The target, a helix-turn-helix domain-containing protein from an unclassified Exiguobacterium, had the sequence: MMETIVKGVQFMTEEERLAKMASRIRELRSKKGITQLEMAKRLGRSQSAYGAWESGERFPPTDVMPELVEKLDTSFDYLYSRSDDPYPKSEQELILKAEEKTLLKLLNITESEANILGRERLNTLFNFYRFQLNEALNEYNNNKDITNEKKKDEQ

The starting design, a 66-residue minibinder, had the sequence: SSEEEERRAEIKVEIAEYFVKLVAAIRAGESPEEIARLGRALARRAEELGVEDPEAQVNALIELLQ

In silico complex, binder last:
């Protein structure tokens, strides 16, 4: 068991996956501001069955997982510990990731250089990019509003 | 050299500026002529930095966002 994580590769045990899934389900439900009883009703399950999932006593049944993911506004990858991002990916977020890859290419930042920078520094770069983009969009929207007001006055 | 590093940094700043302008213009619904102008400027600066086939990269970006 412990030998499988030798050489710096770490895999979660079943017990660790169960506990982490339970914690994530509880966190997401709590963030929505609803009780365990209410969530169980929405899933058509007893409160005791649902509570066992949040306590880490049992995994949710496979047949309930799609609706659980939908009701919690999350993803399979988050609940199965394949991602640390709790939100479902939208088409716009996938497009933004493609934008970021193109930006790195046009800055002549190689994959090797990106790996050296690390995830945190890359996120800082992309957050600054998103800030600058939002500022530019606000300028366009403000100018468009002024132009539209002038067109309305002329009509 | 320090001069070459500074020149490359200035080009990168310009690339970032044109990239932001291009994406904002596409999202704001600017004319195809303005989008093409910004795209060419971006590709030109990326070419100066040594980016491989920058026009293809920029055109793919424009298609993605439209």
């Amino acid at each position: 068991m412990m030998e499988t994580i030798v050489k710096g590769v770490q895999f979660m045990t079943e017990e660790e996956r169960l506990a982490k899934m339970a914690s994530r389900i509880r966190e997401l439900r709590s963030k929505k501001g609803i009780t365990q009883l209410e969530m169980a009703k929405r899933l058509g399950r007893s409160q005791s069955a649902y509570g066992a999932w949040e306590s880490g006593e049992r995994f949710p049944p496979t047949d309930v997982m799609p609706e659980l993911v939908e009701k919690l506004d999350t993803s399979f990858d988050y609940l199965y510990s394949r991602s640390d991002d709790p939100y479902p990916k939208s088409e716009q977020e996938l497009i933004l990731k493609a934008e970021e890859k193109t930006l790195l290419k046009l800055l002549n930042i190689t994959e090797s250089e990106a790996n050296i920078l690390g995830r945190e520094r890359l996120n800082t770069l992309f957050n600054f990019y998103r800030f600058q983009l939002n500022e530019a969009l606000n300028e366009y929207n403000n100018n468009k509003d002024i132009t539209n007001e002038k067109k309305k006055d002329e009509q | 050299s320090s001069e070459e590093e500074e020149r490359r940094a200035e080009i990168k700043v310009e690339i970032a500026e044109y990239f932001v302008k291009l994406v904002a213009a596409i999202r704001a619904g600017e004319s195809p002529e303005e989008i093409a102008r910004l795209g060419r400027a971006l590709a030109r600066r990326a070419e100066e930095l040594g980016v491989e086939d920058p026009e293809a990269q920029v055109n793919a970006l424009i298609e993605l966002l439209q």

The site comprised two helical stretches of the target, one bearing Glu99, Leu103, Leu106 and Leu107, the other running from about Tyr129 to Lys144. Binder helix 1 lay against both, while helices 2 and 3 met the first. Below, all residues numbered above 66 belong to the target and the rest to the binder. Nothing was measured in the laboratory: structures and binding effects alike were predicted by computation. Each mutant was made from and compared with the current lead, initially the starting design.

The first mutant carried alanine in place of Val20, a helix 1 residue that rested against the target's Tyr129 and Gln132. It ranked far worse and could not be placed reliably on the target. The starting interface may have been unable to spare the nonpolar surface of valine.

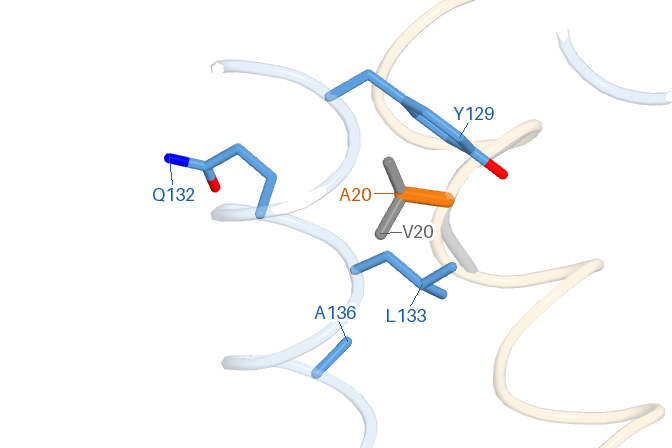
Alanine (orange) in place of Val20 (gray), overlaid on the earlier pose, with target Tyr129, Gln132 and Leu133 in blue. The close-ups each come from a single predicted structure, whose polar contacts are dashed; the text follows the consensus of the predictions, so the two can differ.

Proline in place of Ala25, which grazed Tyr140, was combined with histidine in place of Arg27, which formed a salt bridge with Glu99 and touched Leu137. The pair was predicted to destabilize the complex greatly, and no dependable binding mode emerged. Proline could have disrupted helix 1, and the shorter, mostly neutral histidine could have forfeited the salt bridge.

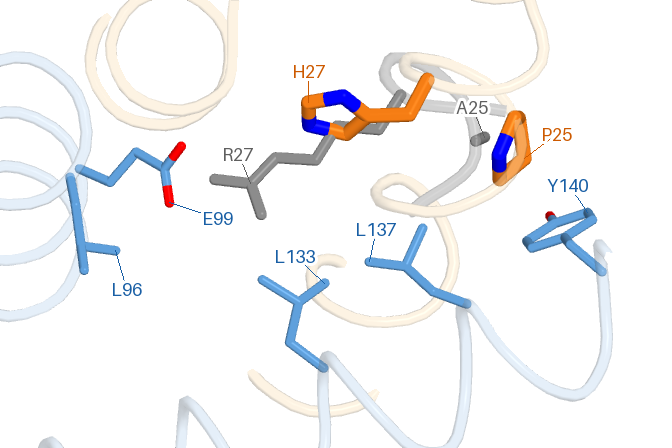
Proline in place of Ala25 and histidine in place of Arg27, overlaid on the earlier pose near target Glu99, Leu137 and Tyr140.

Methionine in place of Phe19 came with isoleucine in place of Ala24. The phenyl ring had sat among Thr102, Leu103, Leu106 and Tyr129, and the alanine against Ala136, Leu137 and Tyr140. This mutant ranked far worse, its position on the target uncertain. Loss of the ring, crowding at position 24, or both may have been responsible.

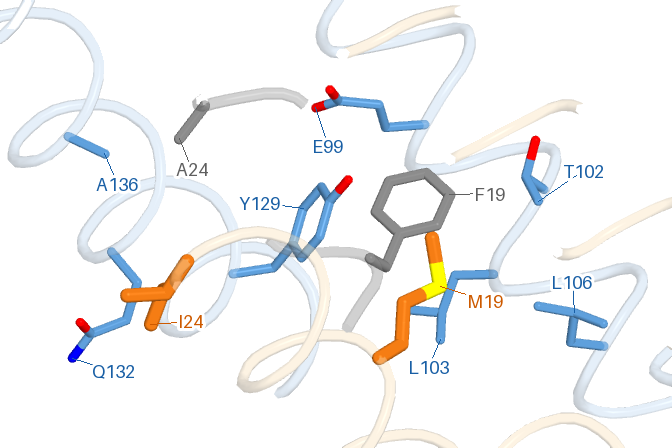
Methionine in place of Phe19 and isoleucine in place of Ala24, with target Leu103, Leu106, Tyr129 and Ala136.

Phenylalanine in place of Ala9 and isoleucine in place of Ala16 altered two helix 1 positions that lacked persistent target contacts. Together they were predicted to stabilize the complex greatly, and the mutant became the current lead. Ile16 reached Leu107 and Phe128, whereas Phe9 still had no regular partner. A hydrophobic bridge between the two target stretches was the likelier explanation, although neither substitution was tested alone.

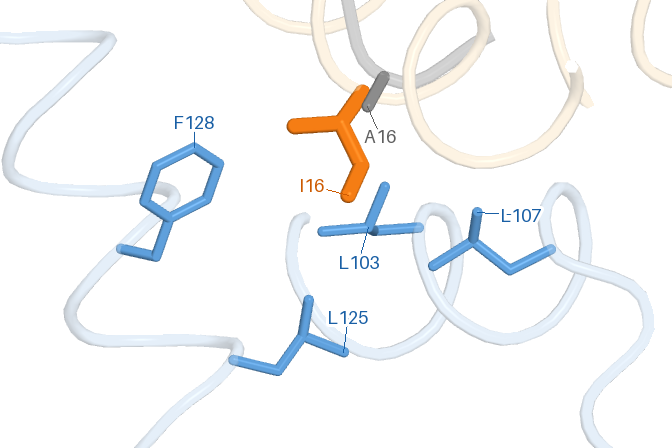
Isoleucine in place of Ala16, with target Leu103, Leu107, Leu125 and Phe128.

Aspartate was put in place of Ala28, which touched Tyr140 from the end of helix 1. The mutant ranked worse. Asp28 kept that contact and Val20 gained Leu133, but Arg27 came close to the target's similarly charged Lys97. That repulsion, or the cost of holding a carboxylate against an aromatic ring, may have outweighed the added packing.

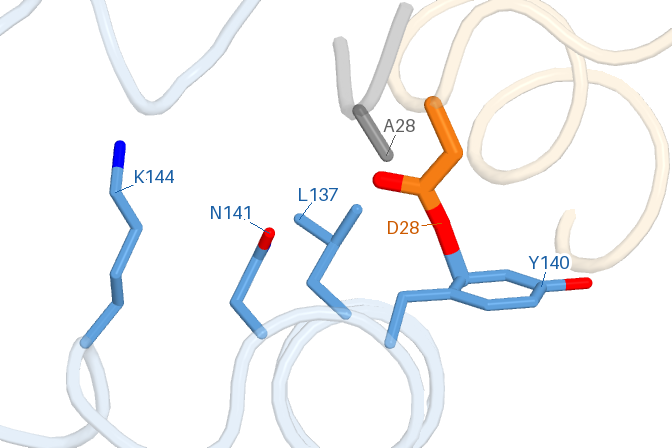
Aspartate in place of Ala28, with target Tyr140, Asn141 and Lys144.

Proline in place of Ala24 changed the residue facing Ala136, Leu137 and Tyr140. It was predicted to destabilize the complex severely. Pro24 touched Leu133 and Leu137 but no longer Ala136 or Tyr140. Lacking an amide hydrogen, proline probably distorted the helix where it approached the target closely.

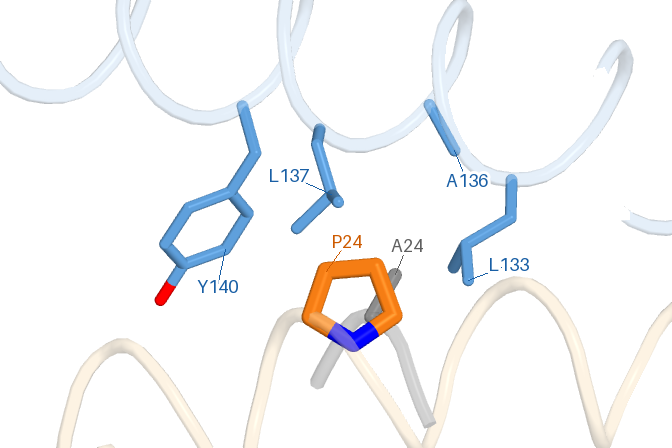
Proline in place of Ala24, with target Leu133, Ala136, Leu137 and Tyr140.

In the loop after helix 1, methionine was tried in place of Glu30, which lay against Tyr140 and hydrogen-bonded to it. The ranking was essentially unchanged, and the current lead was retained. Met30 preserved the packing without the hydrogen bond, suggesting that the bond contributed little or was offset by nonpolar contact.

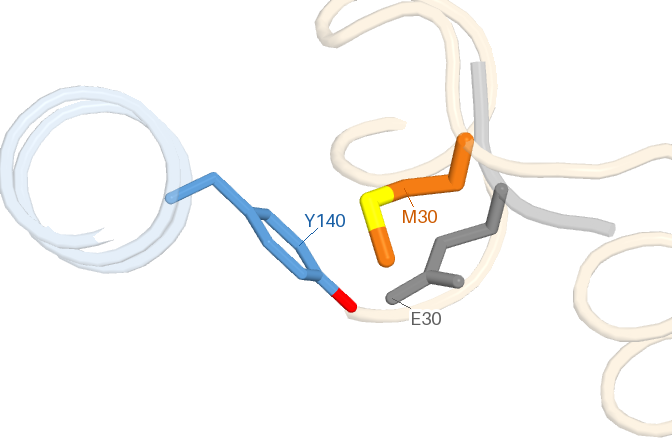
Methionine in place of Glu30, with target Tyr140.

Leucine in place of Ile16, which contacted Leu107 and Phe128, was paired with phenylalanine in place of Val58, which met Leu106 from helix 3. The result ranked far worse and gave no trustworthy arrangement of the two chains. Altered branching at position 16 or excess bulk at 58 could each have spoiled the fit.

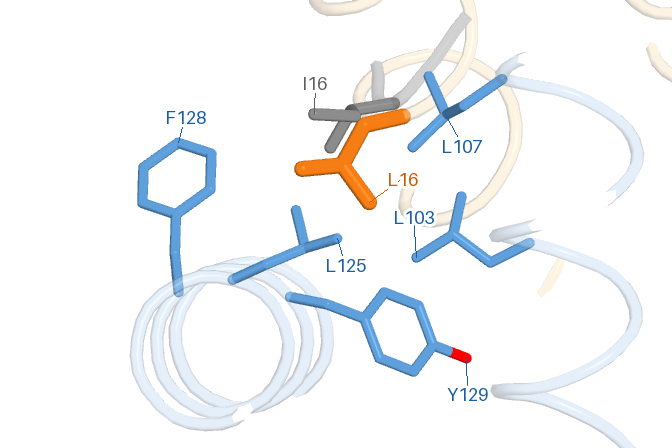
Leucine in place of Ile16, overlaid on the earlier pose near target Leu107, Phe128 and Tyr129.

Tryptophan in place of Ala24 put an indole where a methyl group had met Ala136, Leu137 and Tyr140. This was predicted to destabilize the complex greatly. Of those partners only Leu137 remained, and Glu30 also lost its packing against Tyr140. The ring system was probably too large for the space.

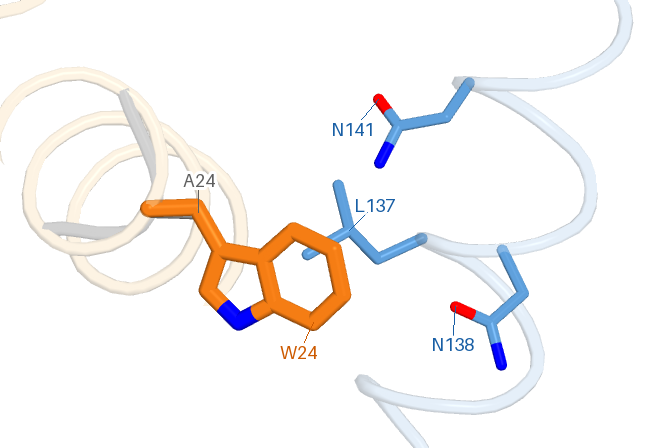
Tryptophan in place of Ala24, with the earlier binder overlaid on the new pose near target Leu137, Asn138 and Asn141.

Leucine was then tried in place of Ala24, against the same target patch. The mutant ranked worse. Leu24 retained the partners of alanine and Val20 gained Leu133, but Glu30 again ceased to lie against Tyr140. Even a flexible side chain may have wedged the helices slightly apart.

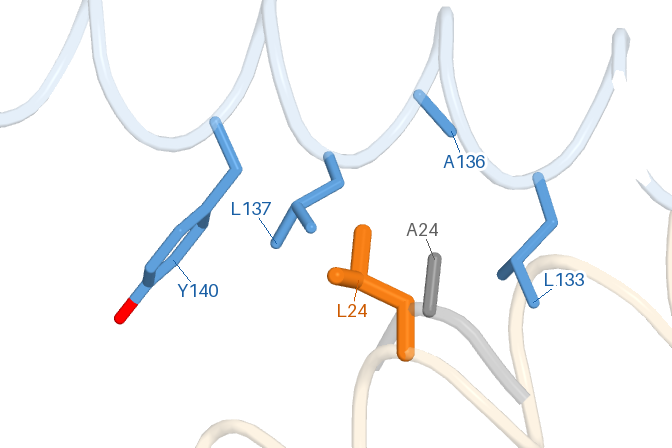
Leucine in place of Ala24, with target Ala136, Leu137 and Tyr140.

Alanine in place of Val20, which still touched Tyr129 and Gln132, recurred in the background containing Phe9 and Ile16. Here it was predicted to stabilize the complex, and this mutant became the current lead. Ala20 kept both partners and added Leu133, while Val13 gained Phe128, Ile16 gained Tyr129 and Glu17 gained Gln132. The smaller residue apparently let helix 1 settle closer. Because the same substitution had ranked far worse in the starting design, its benefit probably depended on anchoring nearby, most plausibly by Ile16.

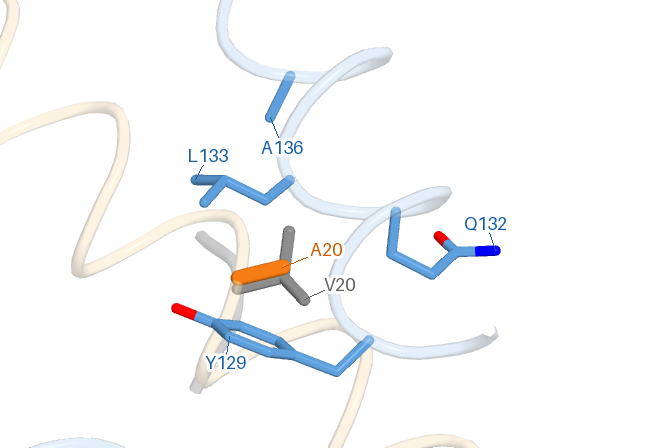
Alanine in place of Val20, with target Tyr129, Gln132, Leu133 and Ala136.

Tyrosine in place of Ala24, still facing Ala136, Leu137 and Tyr140, was accompanied by aspartate in place of Glu34, a helix 2 residue that only brushed Tyr140. The combination ranked far worse. Tyr24 kept the same neighbors and Asp34 had no lasting contact, but the binder shifted. Although Gln57 reached Lys105, Ala25 and Ala28 left Tyr140, and the backbone hydrogen bond from Ala28 to Lys144 disappeared. Bulk at position 24 was the likelier cause, given the single substitutions there.

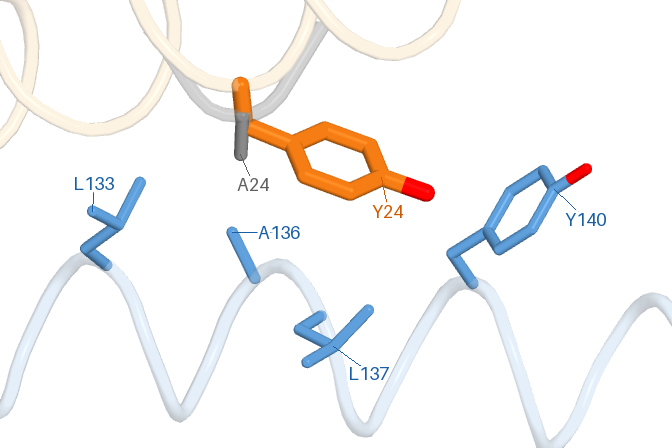
Tyrosine in place of Ala24, with target Ala136, Leu137 and Tyr140.

Glycine in place of Ala46 in helix 2 and alanine in place of Val51 in the following loop trimmed two residues touching Leu106; the valine also met Asn108. The mutant ranked about level with the current lead and was not carried forward. Gly46 only skimmed Leu106, and Ala51 held Leu106 but not Asn108. In helix 3, Gln57 gained Lys105 and Leu64 lost Ala98. The trimmed contacts were perhaps minor or compensated.

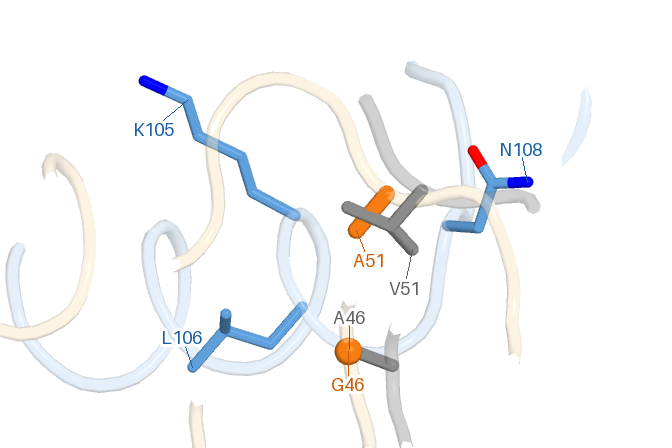
Glycine in place of Ala46 and alanine in place of Val51, with target Lys105, Leu106 and Asn108.

Isoleucine was introduced in place of Phe19, which now spanned Glu99, Thr102, Leu103, Leu106 and Tyr129. The substitution was predicted to destabilize the complex strongly. Ile19 kept the leucines and the tyrosine but lost Glu99 and Thr102, suggesting that a shorter, branched side chain could not fill the space occupied by the flat ring.

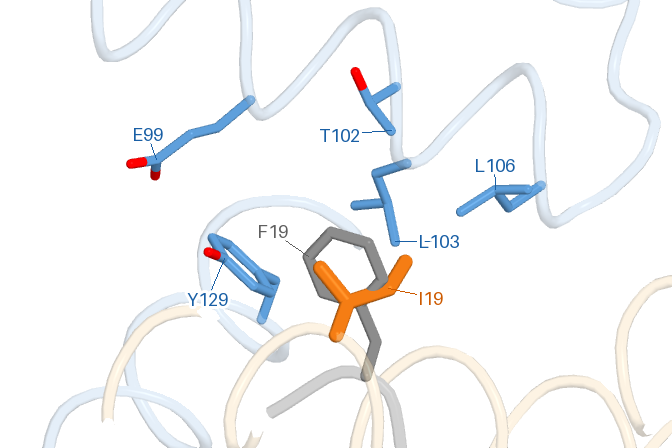
Isoleucine in place of Phe19, with target Glu99, Thr102, Leu103, Leu106 and Tyr129.

Leucine in place of Glu17 removed a helix 1 charge that lay against Gln132. No appreciable change in stability was predicted, and Glu17 was kept. Leu17 made the same contact, although the hydrogen bond between Ala28 and Lys144 was lost. Packing beside this neutral glutamine apparently did not require a charge.

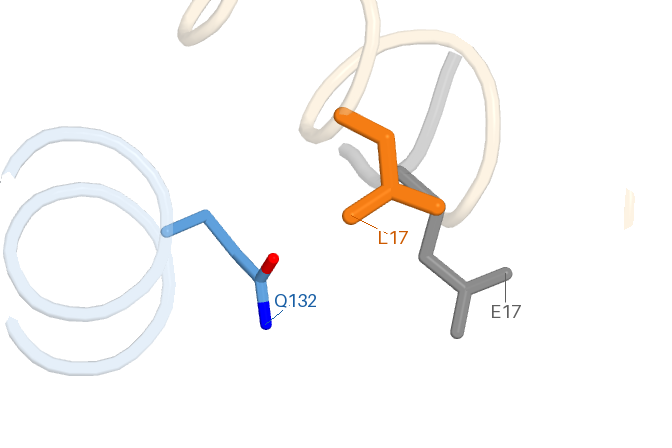
Leucine in place of Glu17, with target Gln132.

In helix 2, phenylalanine was put in place of Leu49, which leaned on Leu107. This mutant ranked worse. Phe49 touched both Leu107 and Asn108, and Leu65 gained Glu99, but Leu64 lost Ala98 and Ala28 lost its hydrogen bond to Lys144. The ring may have nudged the binder, though these mixed changes did not clearly explain the result.

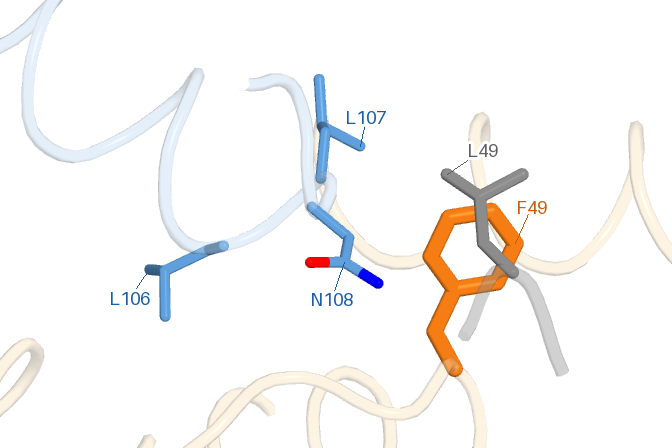
Phenylalanine in place of Leu49, with target Leu106, Leu107 and Asn108.

Lysine in place of Arg27, the salt-bridge partner of Glu99, was combined with phenylalanine in place of Ala46, which adjoined Leu106. The mutant ranked far worse, and its binding geometry was unresolved. Lysine preserved the charge but not the reach or hydrogen-bonding pattern of arginine, while Phe46 may have crowded Leu106; the two effects could not be separated.

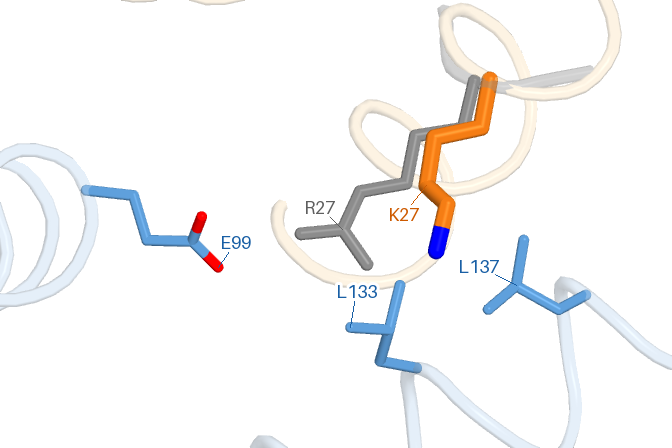
Lysine in place of Arg27, overlaid on the earlier pose near target Glu99, Leu133 and Leu137.

Leucine in place of Ala20 enlarged the residue nestled against Tyr129, Gln132 and Leu133. It was predicted to destabilize the complex greatly. Leu20 kept those neighbors and helix 3 gained contacts with Lys105 and Glu99, but Val13 lost Phe128, and Ile16 lost both Phe128 and Tyr129. The longer side chain probably propped the preceding turns of helix 1 away from the target.

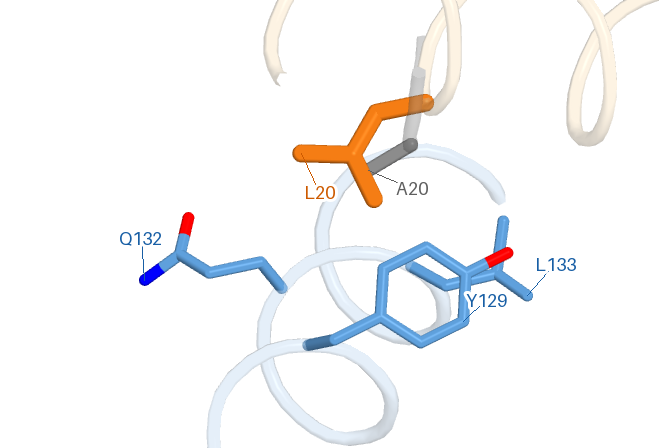
Leucine in place of Ala20, with target Tyr129, Gln132 and Leu133.

The best design overall carried phenylalanine in place of Ala9, isoleucine in place of Ala16 and alanine in place of Val20. It ranked far better than the starting design, and its interface was modelled with confidence.

Its sequence was: SSEEEERRFEIKVEIIEYFAKLVAAIRAGESPEEIARLGRALARRAEELGVEDPEAQVNALIELLQ

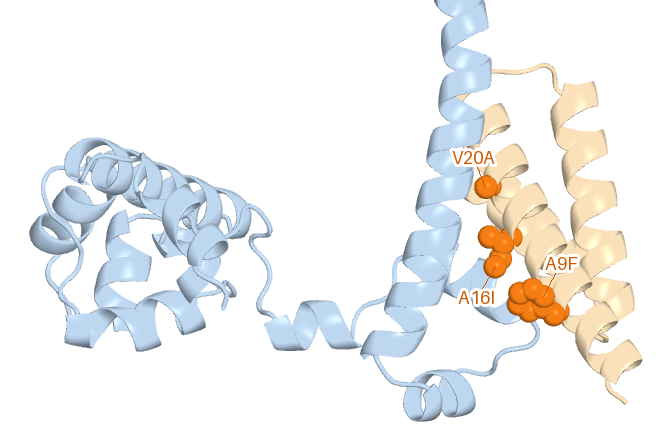
The whole final complex, with the target in pale blue, the binder in pale orange and side chains differing from the start as orange spheres.

For this target, the predictions favored a closely seated helix 1 with large hydrophobic side chains beside small ones. Position 19 preferred phenylalanine, reaching from the target's Glu99 to Tyr129, and the best designs had isoleucine at 16 bridging Leu107 and Phe128, though always alongside Phe9. Alanine was favored at 24, against Ala136, Leu137 and Tyr140, and also at 20, but there only once Phe9 and Ile16 were present. Arg27 paired with Glu99 in both the starting and final designs, although it was never varied alone, and nonpolar residues of helices 2 and 3 covered Leu106. Positions 17 and 30 tolerated nonpolar replacements, and 46 and 51 tolerated smaller ones. The predictions disfavored bulk at 20 or 24, proline within helix 1, isoleucine at 19, aspartate at 28 and phenylalanine at 49.